# A nanobody against a PsbP C-terminal domain-containing protein

The target is a PsbP C-terminal domain-containing protein from unclassified Deltaproteobacteria, possibly just one domain of it. The binder is a 120-residue nanobody. All structures and binding effects here are computed, not measured.

Target sequence: MLAVVLSLVFTSTQLIAQNDGQPVVNDLLGVTVSPPEGWELVKLPGNDKSIASYRHAESGSQLEVIGTKLINSDMTQVFFDTFHQSLLGADFVEYSAATDTKIGAIDGKQTEYSFEHTGLKLRVVVFSFTKDDSAFLVIGYFEDAKRDTYYESLKSLVDQLKFS

Starting binder: EVQLVESGGGLVQAGGSLRLSCAASGFTISKSFMYWYRQAPGKEREWVAAILLRGTTYYADSVKGRFTISRDNSKNTVYLQMNSLKPEDTAVYYCNVLVPIGPFEQKEYWGQGTQVTVSS

Structure prediction before any mutation:
């Protein structure tokens, strides 16, 4: 199943705090997600593809780890382009061209998107990569002015991912 | 209420053609992500084709050059044109849709499936 579920930024109909400081282990996808310092683990309603979601209470910034098994390797580009077009369909625009990056030893891409309507300015930073037969997105949702302050937490989340 | 109804399956000889239809109601296909999957008996379901929100199309390697996904917004219907059919294309074909319902929220729906049988 190729489905991308996006979370609401800065508003949610329901957030369930689960902050016990423990890593989130996903055995099916072979990934362990460590909580970034100062962020609270939350569960977002209707987002069953999310491995882990974190909220920074003071800023309202959010981090999310999404992963899925690819039914076949042909689906890699479809999965990433589905997410890309979901953001474009929500009136985001590409802020910068995708750049090559590393997730530990894994080659990936970093892409940024921006949104501006009626005084609301948002920035979305996305790390995208594959590992074995799975595809992953690690996403930061920020107010535009707060992107640089909280990007380091997103990068820490990415750098601390462990694969089994 | 959202509904997806596949049709156009049947029995066809190898080398033949079929066109599958996926008629949608309760949402507008021009603003949705549409996919075809198939599942043969005893095998895992596999992805076949996609037509994304902005009209970009993708195909699994096993069907490239033989299958074409398209949509007709006036009929709120997605098609899968299948040419040069092979016995290994025998499967139940499923229509799948992701419907955006907010800036960061989507709902997923599946059709009931339509049988395609390709005889040698």
């Amino acid at each position: 199943m190729l489905a991308v579920v996006l979370s609401l930024v800065f508003t949610s109909t329901q957030l369930i705090a689960q902050n016990d400081g423990q890593p989130v282990v996903n055995d099916l996808l072979g990934v362990t997600v460590s909580p970034p310092e100062g962020w609270e683990l939350v569960k977002l309603p209707g987002n069953d593809k999310s491995i882990a979601s974190y909220r920074h209470a003071e800023s309202g910034s959010q981090l999310e780890v999404i992963g899925t098994k690819l039914i076949n390797s042909d689906m890699t580009q479809v999965f990433f382009d589905t997410f890309h077009q979901s953001l474009l369909g929500a009136d985001f625009v590409e802020y910068s061209a995708a750049t090559d990056t590393k997730i530990g030893a894994i080659d990936g891409k970093q892409t940024e998107y921006s949104f501006e309507h009626t005084g609301l300015k948002l920035r979305v930073v996305v790390f995208s990569f594959t590992k074995d037969d799975s595809a992953f997105l690690v996403i930061g949702y920020f107010e535009d002015a707060k992107r640089d302050t909280y990007y380091e937490s997103l990068k820490s989340l990415v750098d601390q991912l462990k694969f089994s | 209420e959202v509904q997806l109804v596949e049709s156009g399956g049947g029995l066809v000889q190898a080398g033949g053609s079929l066109r599958l239809s996926c008629a949608a109601s309760g949402f507008t296909i021009s603003k949705s992500f549409m996919y075809w999957y198939r599942q043969a008996p005893g095998k895992e379901r596999e992805w076949v084709a996609a037509i994304l929100l902005r009209g970009t199309t993708y195909y699994a390697d096993s069907v490239k050059g033989r299958f074409t996904i398209s949509r007709d917004n006036s009929k709120n219907t997605v098609y899968l044109q299948m040419n040069s059919l092979k016995p290994e294309d025998t499967a139940v074909y499923y229509c799948n849709v992701l419907v955006p319902i907010g800036p960061f929220e989507q709902k997923e729906y599946w059709g009931q499936g339509t049988q395609v049988t390709v005889s040698s």

Numbering runs sequentially along each chain, without an antibody scheme. At the start, the binder's CDR1, CDR2 and framework lie along a target helix spanning Asp74 to Ala90. In CDR3, Phe104 nestles among target Leu8, Leu87, Phe92 and Tyr141. Each trial makes substitutions in the binder and is compared with the baseline, the best design so far.

## The CDR3 base and the helix-facing surface

Q: Which way does Asn96 to Val move binding?

A: Downward, in the prediction. Asn96, at the base of CDR3, has no lasting target contact, yet the variant cannot be placed reliably. Contacts do not explain this loss.

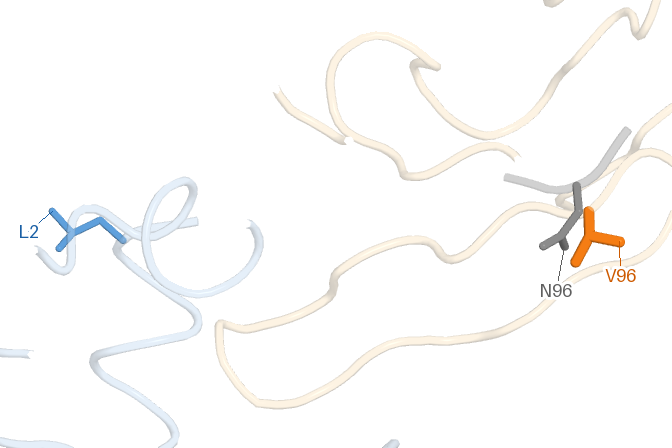
Asn96 to Val near target Leu2, with the old side chain gray, the new one orange and target residues blue. Here and below, any dashes link polar atoms that lie close in one sampled model; a bond that most other predictions lack is treated as absent in the text.

Q: Do Phe33 to Gln, Arg54 to Leu and Glu108 to Tyr together increase binding, decrease it or leave it unchanged?

A: Predicted binding increases, and all three enter the baseline. In CDR1, Phe33 rests against target Thr82, Gln85 and Ser86, whereas Gln33 hydrogen-bonds to Ser86 and the Thr82 backbone. In CDR2, Leu54 keeps a backbone bond to target Gln85 but gives up arginine's hold on Leu88. In CDR3, Tyr108 reaches target Asp48 and Lys49, where glutamate made no stable contact. The binder also repositions, and this trial cannot apportion credit.

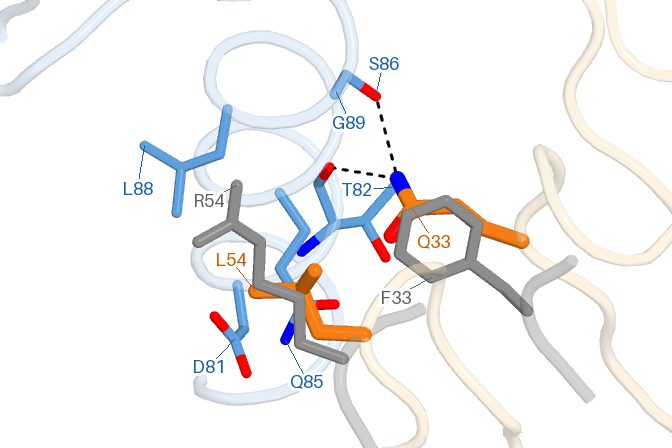
Phe33 to Gln and Arg54 to Leu beside target Thr82, Gln85, Ser86 and Leu88.

Q: Is binding better after Tyr35 to His?

A: No, it is predicted to be worse. Tyr35 in CDR1 leans on target Val78 and hydrogen-bonds to Thr82; histidine only grazes Val78, probably because it is shorter. The binder moves, and its Gln33 and Gln106 lose hydrogen bonds to the helix.

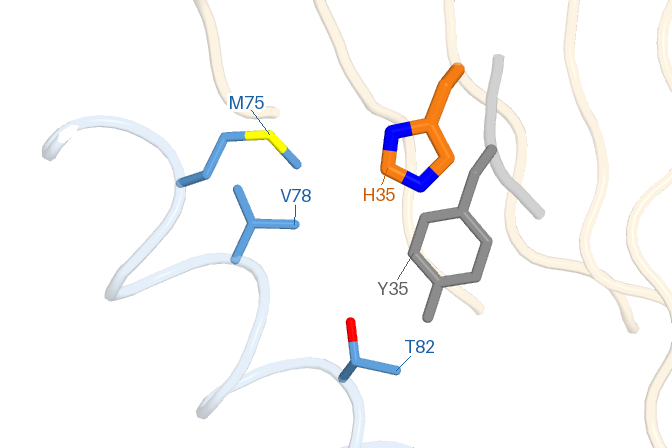
Tyr35 to His with target Met75, Val78 and Thr82.

Q: What is the expected effect of Leu53 to Met, Thr56 to Glu and Tyr108 to Arg?

A: They are expected to diminish binding. In CDR2, positions 53 and 56 keep their bonds to target Gln85, and Met53 adds contact with Leu88 and Gly89. Arg108, however, trades tyrosine's packing for a positive charge near target Lys49. Repulsion may contribute, but the binder also shifts and loosens its hold on target Val78, Asp81 and Thr82.

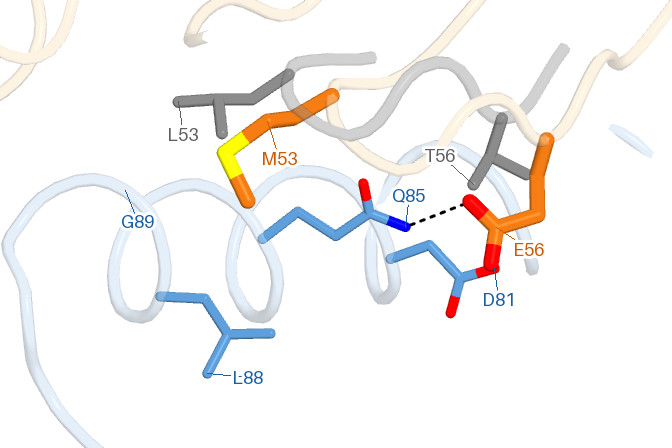
Leu53 to Met and Thr56 to Glu near target Asp81, Gln85, Leu88 and Gly89.

## The CDR3 tip, CDR2 and CDR1

Q: In which direction does Gln106 to Phe take binding?

A: Neither; predicted binding stays about the same, and the baseline stands. This CDR3 position exchanges a hydrogen bond to target Ser86 for ring contact with Ser86 and Ala90. As the binder adjusts, its Phe104 gains target Phe92 while its Tyr35 loses Val78, so gains and losses may cancel.

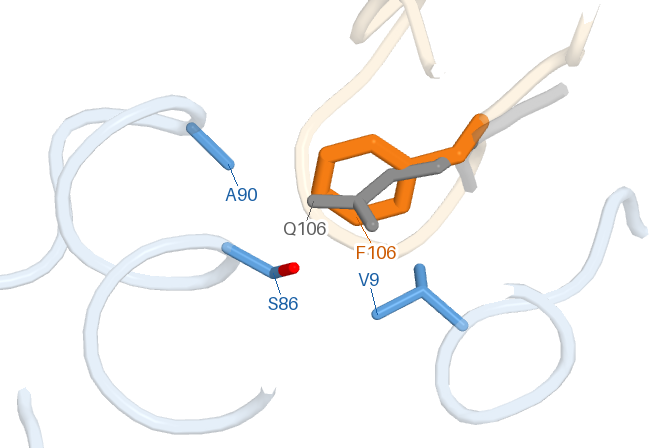
Gln106 to Phe near target Val9, Ser86 and Ala90, with the old binder laid onto the new pose.

Q: How would you classify the effect of Tyr58 to Gln?

A: As a large predicted decrease. Tyr58 in CDR2 lies across target Gln77, Val78 and Asp81 and hydrogen-bonds to Asp81. The variant has no dependable modelled position. Glutamine can hydrogen-bond too, so the missing ring is a plausible cause.

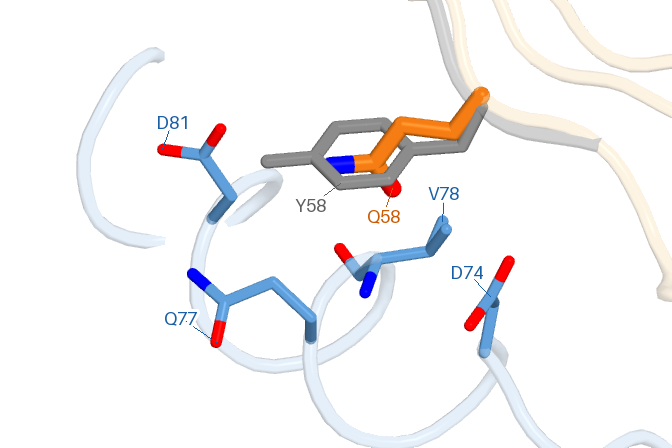
Tyr58 to Gln near target Gln77, Val78 and Asp81, with the variant laid onto the earlier pose.

Q: Does Phe104 to Ile make binding better, or not?

A: Better, by prediction, and Ile104 joins the baseline. At the CDR3 tip, phenylalanine touches target Leu8 and Tyr141; isoleucine keeps Tyr141 and swaps Leu8 for Phe92. A smaller, branched hydrocarbon may fit this nonpolar patch more comfortably.

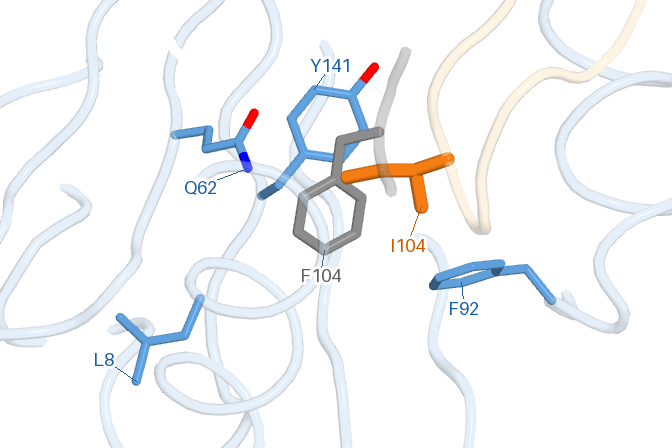
Phe104 to Ile among target Leu8, Gln62, Phe92 and Tyr141.

Q: What should we expect from Tyr58 to Ile, Tyr59 to Gln and Ile104 to Arg?

A: Much weaker predicted binding, with no trustworthy placement. The binder loses Tyr58's ring and its bond to target Asp81, while a charge replaces the side chain that met target Phe92 and Tyr141. Either could be costly. Tyr59 in CDR2 only brushes target Asp74, though its share cannot be separated.

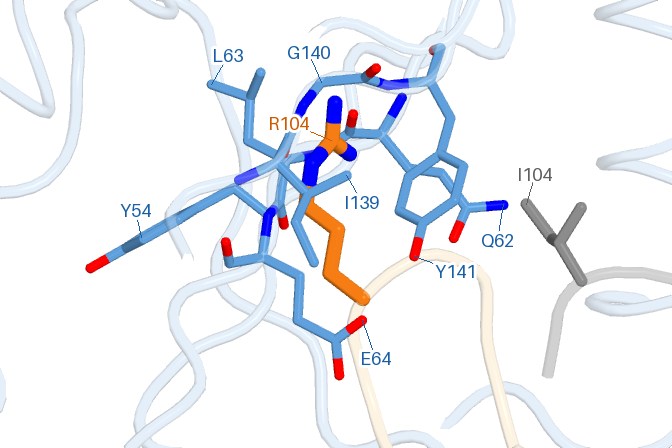
Ile104 to Arg near target Glu64, Ile139 and Tyr141, with the variant laid onto the earlier pose.

Q: Does Gln33 to Phe send binding up or down?

A: Down, as modelled. The restored ring covers target Thr82, Gln85 and Ser86 but cannot form glutamine's hydrogen bonds, and binder Gln106 also lets go of Ser86. This isolated reversal supports glutamine here, probably because it suits a polar stretch of helix.

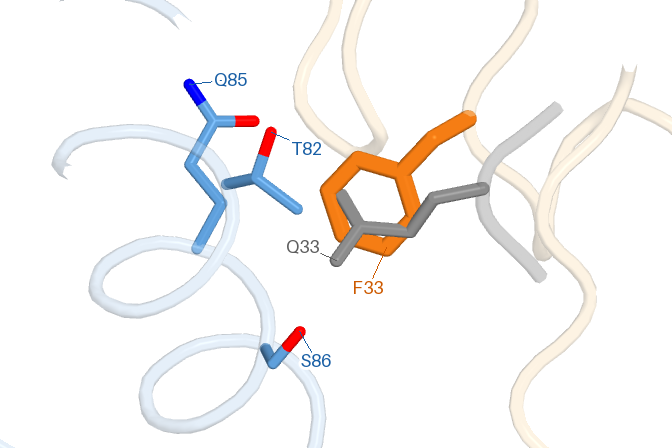
Gln33 to Phe against target Thr82, Gln85 and Ser86.

Q: Is binding increased, decreased or unchanged by Gly55 to Ser?

A: Decreased, in the computation. Neither residue holds a target contact, so the interface offers no explanation. Glycine may allow a CDR2 turn that serine strains.

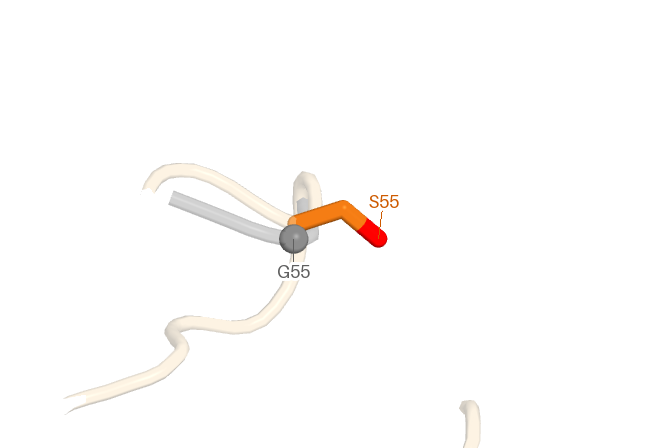
Gly55 to Ser, with no target residue close enough to draw.

## Along CDR3 and its neighbours

Q: Is binding better after Gln106 to Phe with Tyr108 to Glu?

A: Yes, it is predicted to be better, and both enter the baseline. Gln106 bonds to target Ser86 and, backbone to backbone, to Asn47. Phe106 settles against target Phe83 and Ser86, its backbone bonding to Asn47 and Asp48. Tyr108 lies along target Asn47 to Lys49, whereas Glu108 forms a salt bridge with Lys49 and a backbone bond to Asp48.

Binder Leu98 and Ile101 gain target Lys49 and Leu44 respectively, though Gln33 loses Ser86. Phe106 alone was neutral on an earlier baseline, and Glu108 was idle at the start, so their value may depend on context.

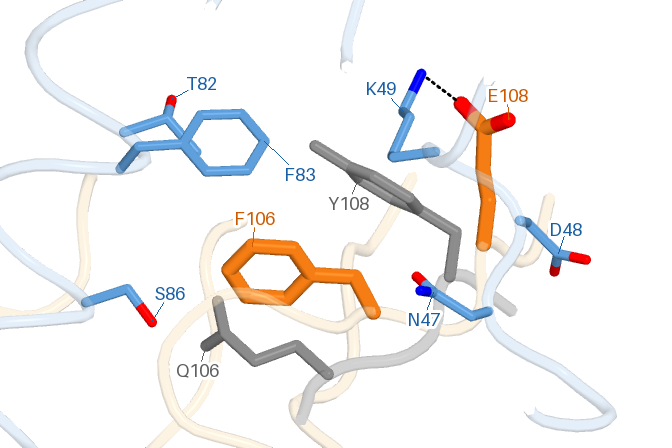
Gln106 to Phe and Tyr108 to Glu with target Asn47, Asp48, Lys49, Phe83 and Ser86.

Q: What is Glu105 to Val expected to do?

A: It is expected to weaken binding. Glu105 contacts target Leu44 and Asn47, despite sitting near the like charge of Glu64. Valine removes that charge but keeps only Asn47, and binder Leu98 and Ile101 lose contacts with the same target loop. Reach may matter more than repulsion here.

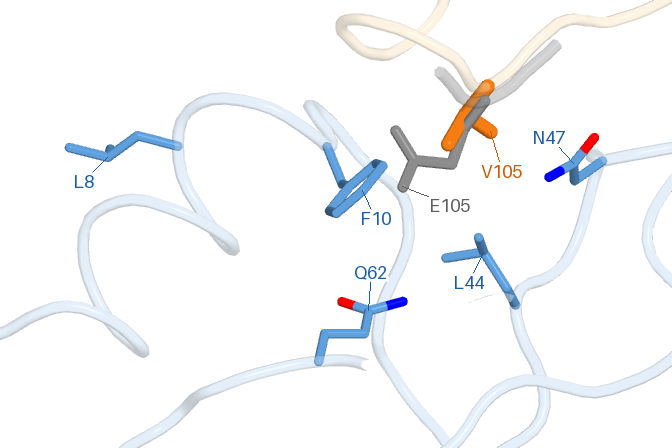
Glu105 to Val near target Leu44, Asn47 and Gln62.

Q: Which way does binding go with Gly102 to Arg?

A: Sharply downward, in the prediction. Glycine just skims target Val4 and Ser86, while arginine meets Leu8 and forms a salt bridge with Glu64. Yet binder Leu98 loses target Lys49, and Ile101 loses Leu44 and Asn47. The added bulk probably distorts CDR3, outweighing the new charge pair.

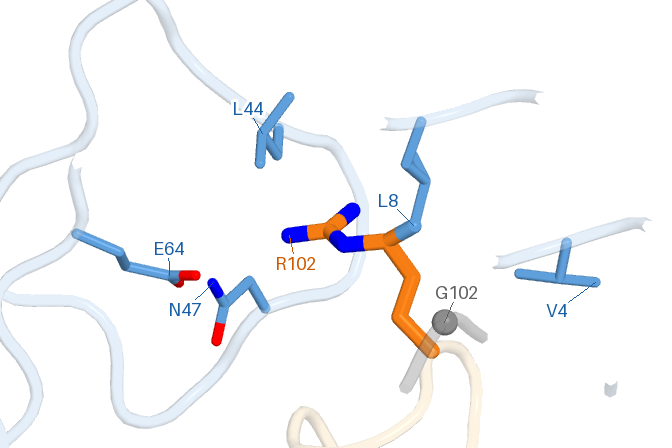
Gly102 to Arg near target Val4, Leu8, Leu44 and Glu64.

Q: How do Ile101 to Pro, Glu105 to Thr and Lys107 to Arg classify together?

A: Predicted binding is greatly decreased. Pro101 gives up isoleucine's contacts with target Leu44, Gly46 and Asn47. Thr105 keeps Asn47 but loses Leu44, and Arg107 keeps Gly46 but loses lysine's salt bridge with Asp48. Each loosens the grip on this target loop, so none can be singled out.

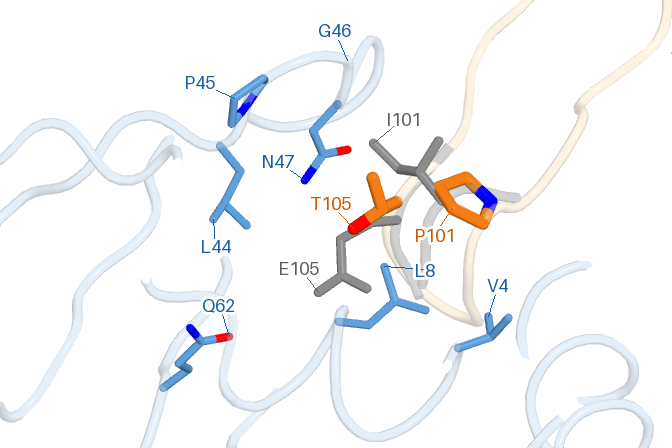
Glu105 to Thr and Ile101 to Pro beside target Leu44, Pro45, Gly46 and Asn47.

Q: Is binding any better with Leu54 to Ile, Gly55 to Ser and Phe106 to Leu?

A: No, it is predicted to be far worse, and the arrangement becomes uncertain. In the baseline, Leu54 contacts target Gln85 and Leu88, Gly55 skims Gln85, and Phe106 links the target's helix and loop. Ser55 was unfavorable alone earlier, but blame here remains unresolved.

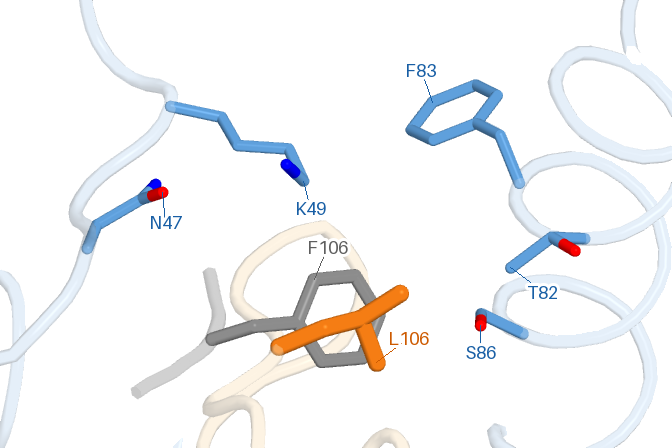
Phe106 to Leu near target Asn47, Lys49, Phe83 and Ser86.

Q: What is the expected effect of Ile101 to Val with Phe106 to Leu?

A: They are expected to diminish binding greatly. Val101 loses target Leu44, Gly46 and Asn47. Leu106 only brushes target Gly46 and Ser86, without the Phe83 contact or the backbone bonds to Asn47 and Asp48. Both replacements are nonpolar but smaller, suggesting that size matters at one or both positions.

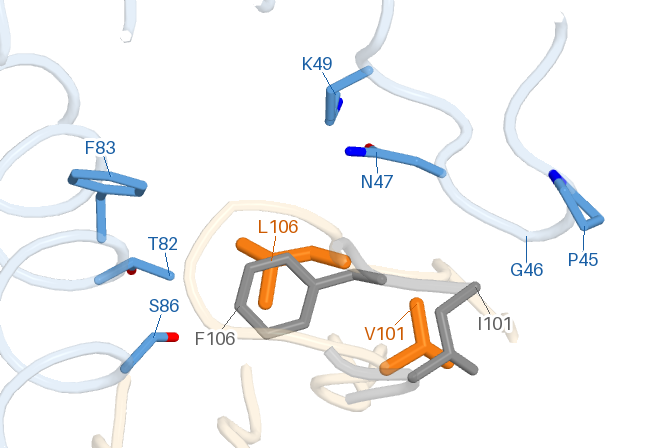
Phe106 to Leu and Ile101 to Val near target Gly46, Asn47, Phe83 and Ser86.

Q: In which direction does Glu108 to Gln change binding?

A: Steeply downward, as computed. Glutamine has a similar shape but no charge, and both the salt bridge with target Lys49 and the backbone bond to Asp48 disappear. Binder Leu98 and Ile101 lose contacts too, suggesting that the charge pair anchors the surrounding CDR3.

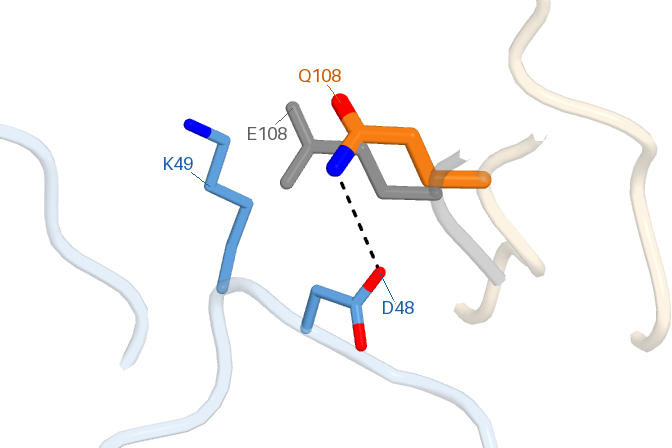
Glu108 to Gln beside target Asp48 and Lys49.

## The resulting interface

The best design carries Phe33 to Gln, Arg54 to Leu, Phe104 to Ile and Gln106 to Phe, with position 108 back at glutamate. It is predicted to bind far better than the start, and its modelled interface is moderately confident.

Final binder: EVQLVESGGGLVQAGGSLRLSCAASGFTISKSQMYWYRQAPGKEREWVAAILLLGTTYYADSVKGRFTISRDNSKNTVYLQMNSLKPEDTAVYYCNVLVPIGPIEFKEYWGQGTQVTVSS

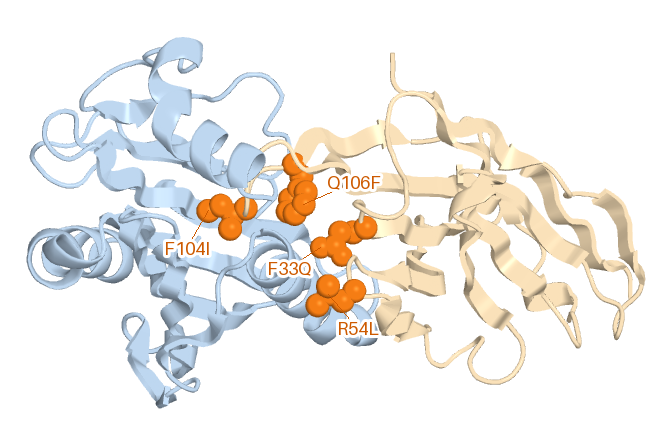
The final complex, target pale blue and binder pale orange, with side chains that differ from the start as orange spheres.

## What this target wants

Along the target helix, the predictions favor binder Gln33 and Tyr35 hydrogen-bonding to Thr82, and Tyr58 covering Val78 while bonding to Asp81. Binder positions 53, 54 and 56 hold target Gln85, and framework Trp47 lies against Met75 and Val78.

In CDR3, they favor a branched nonpolar Ile104, which ends up against target Glu64, Phe83, Leu87 and Ile139, and probably an aromatic ring at 106. The target loop from Leu44 to Lys49 appears to want the reach of binder Ile101 and Glu105, plus complementary charges: binder Lys107 for Asp48 and, with the clearest support, Glu108 for Lys49.

The predictions disfavor replacing binder Tyr35, Tyr58 or Asn96, adding side chains at Gly55 or Gly102, shortening the residues that grip the target loop, and neutralizing Glu108.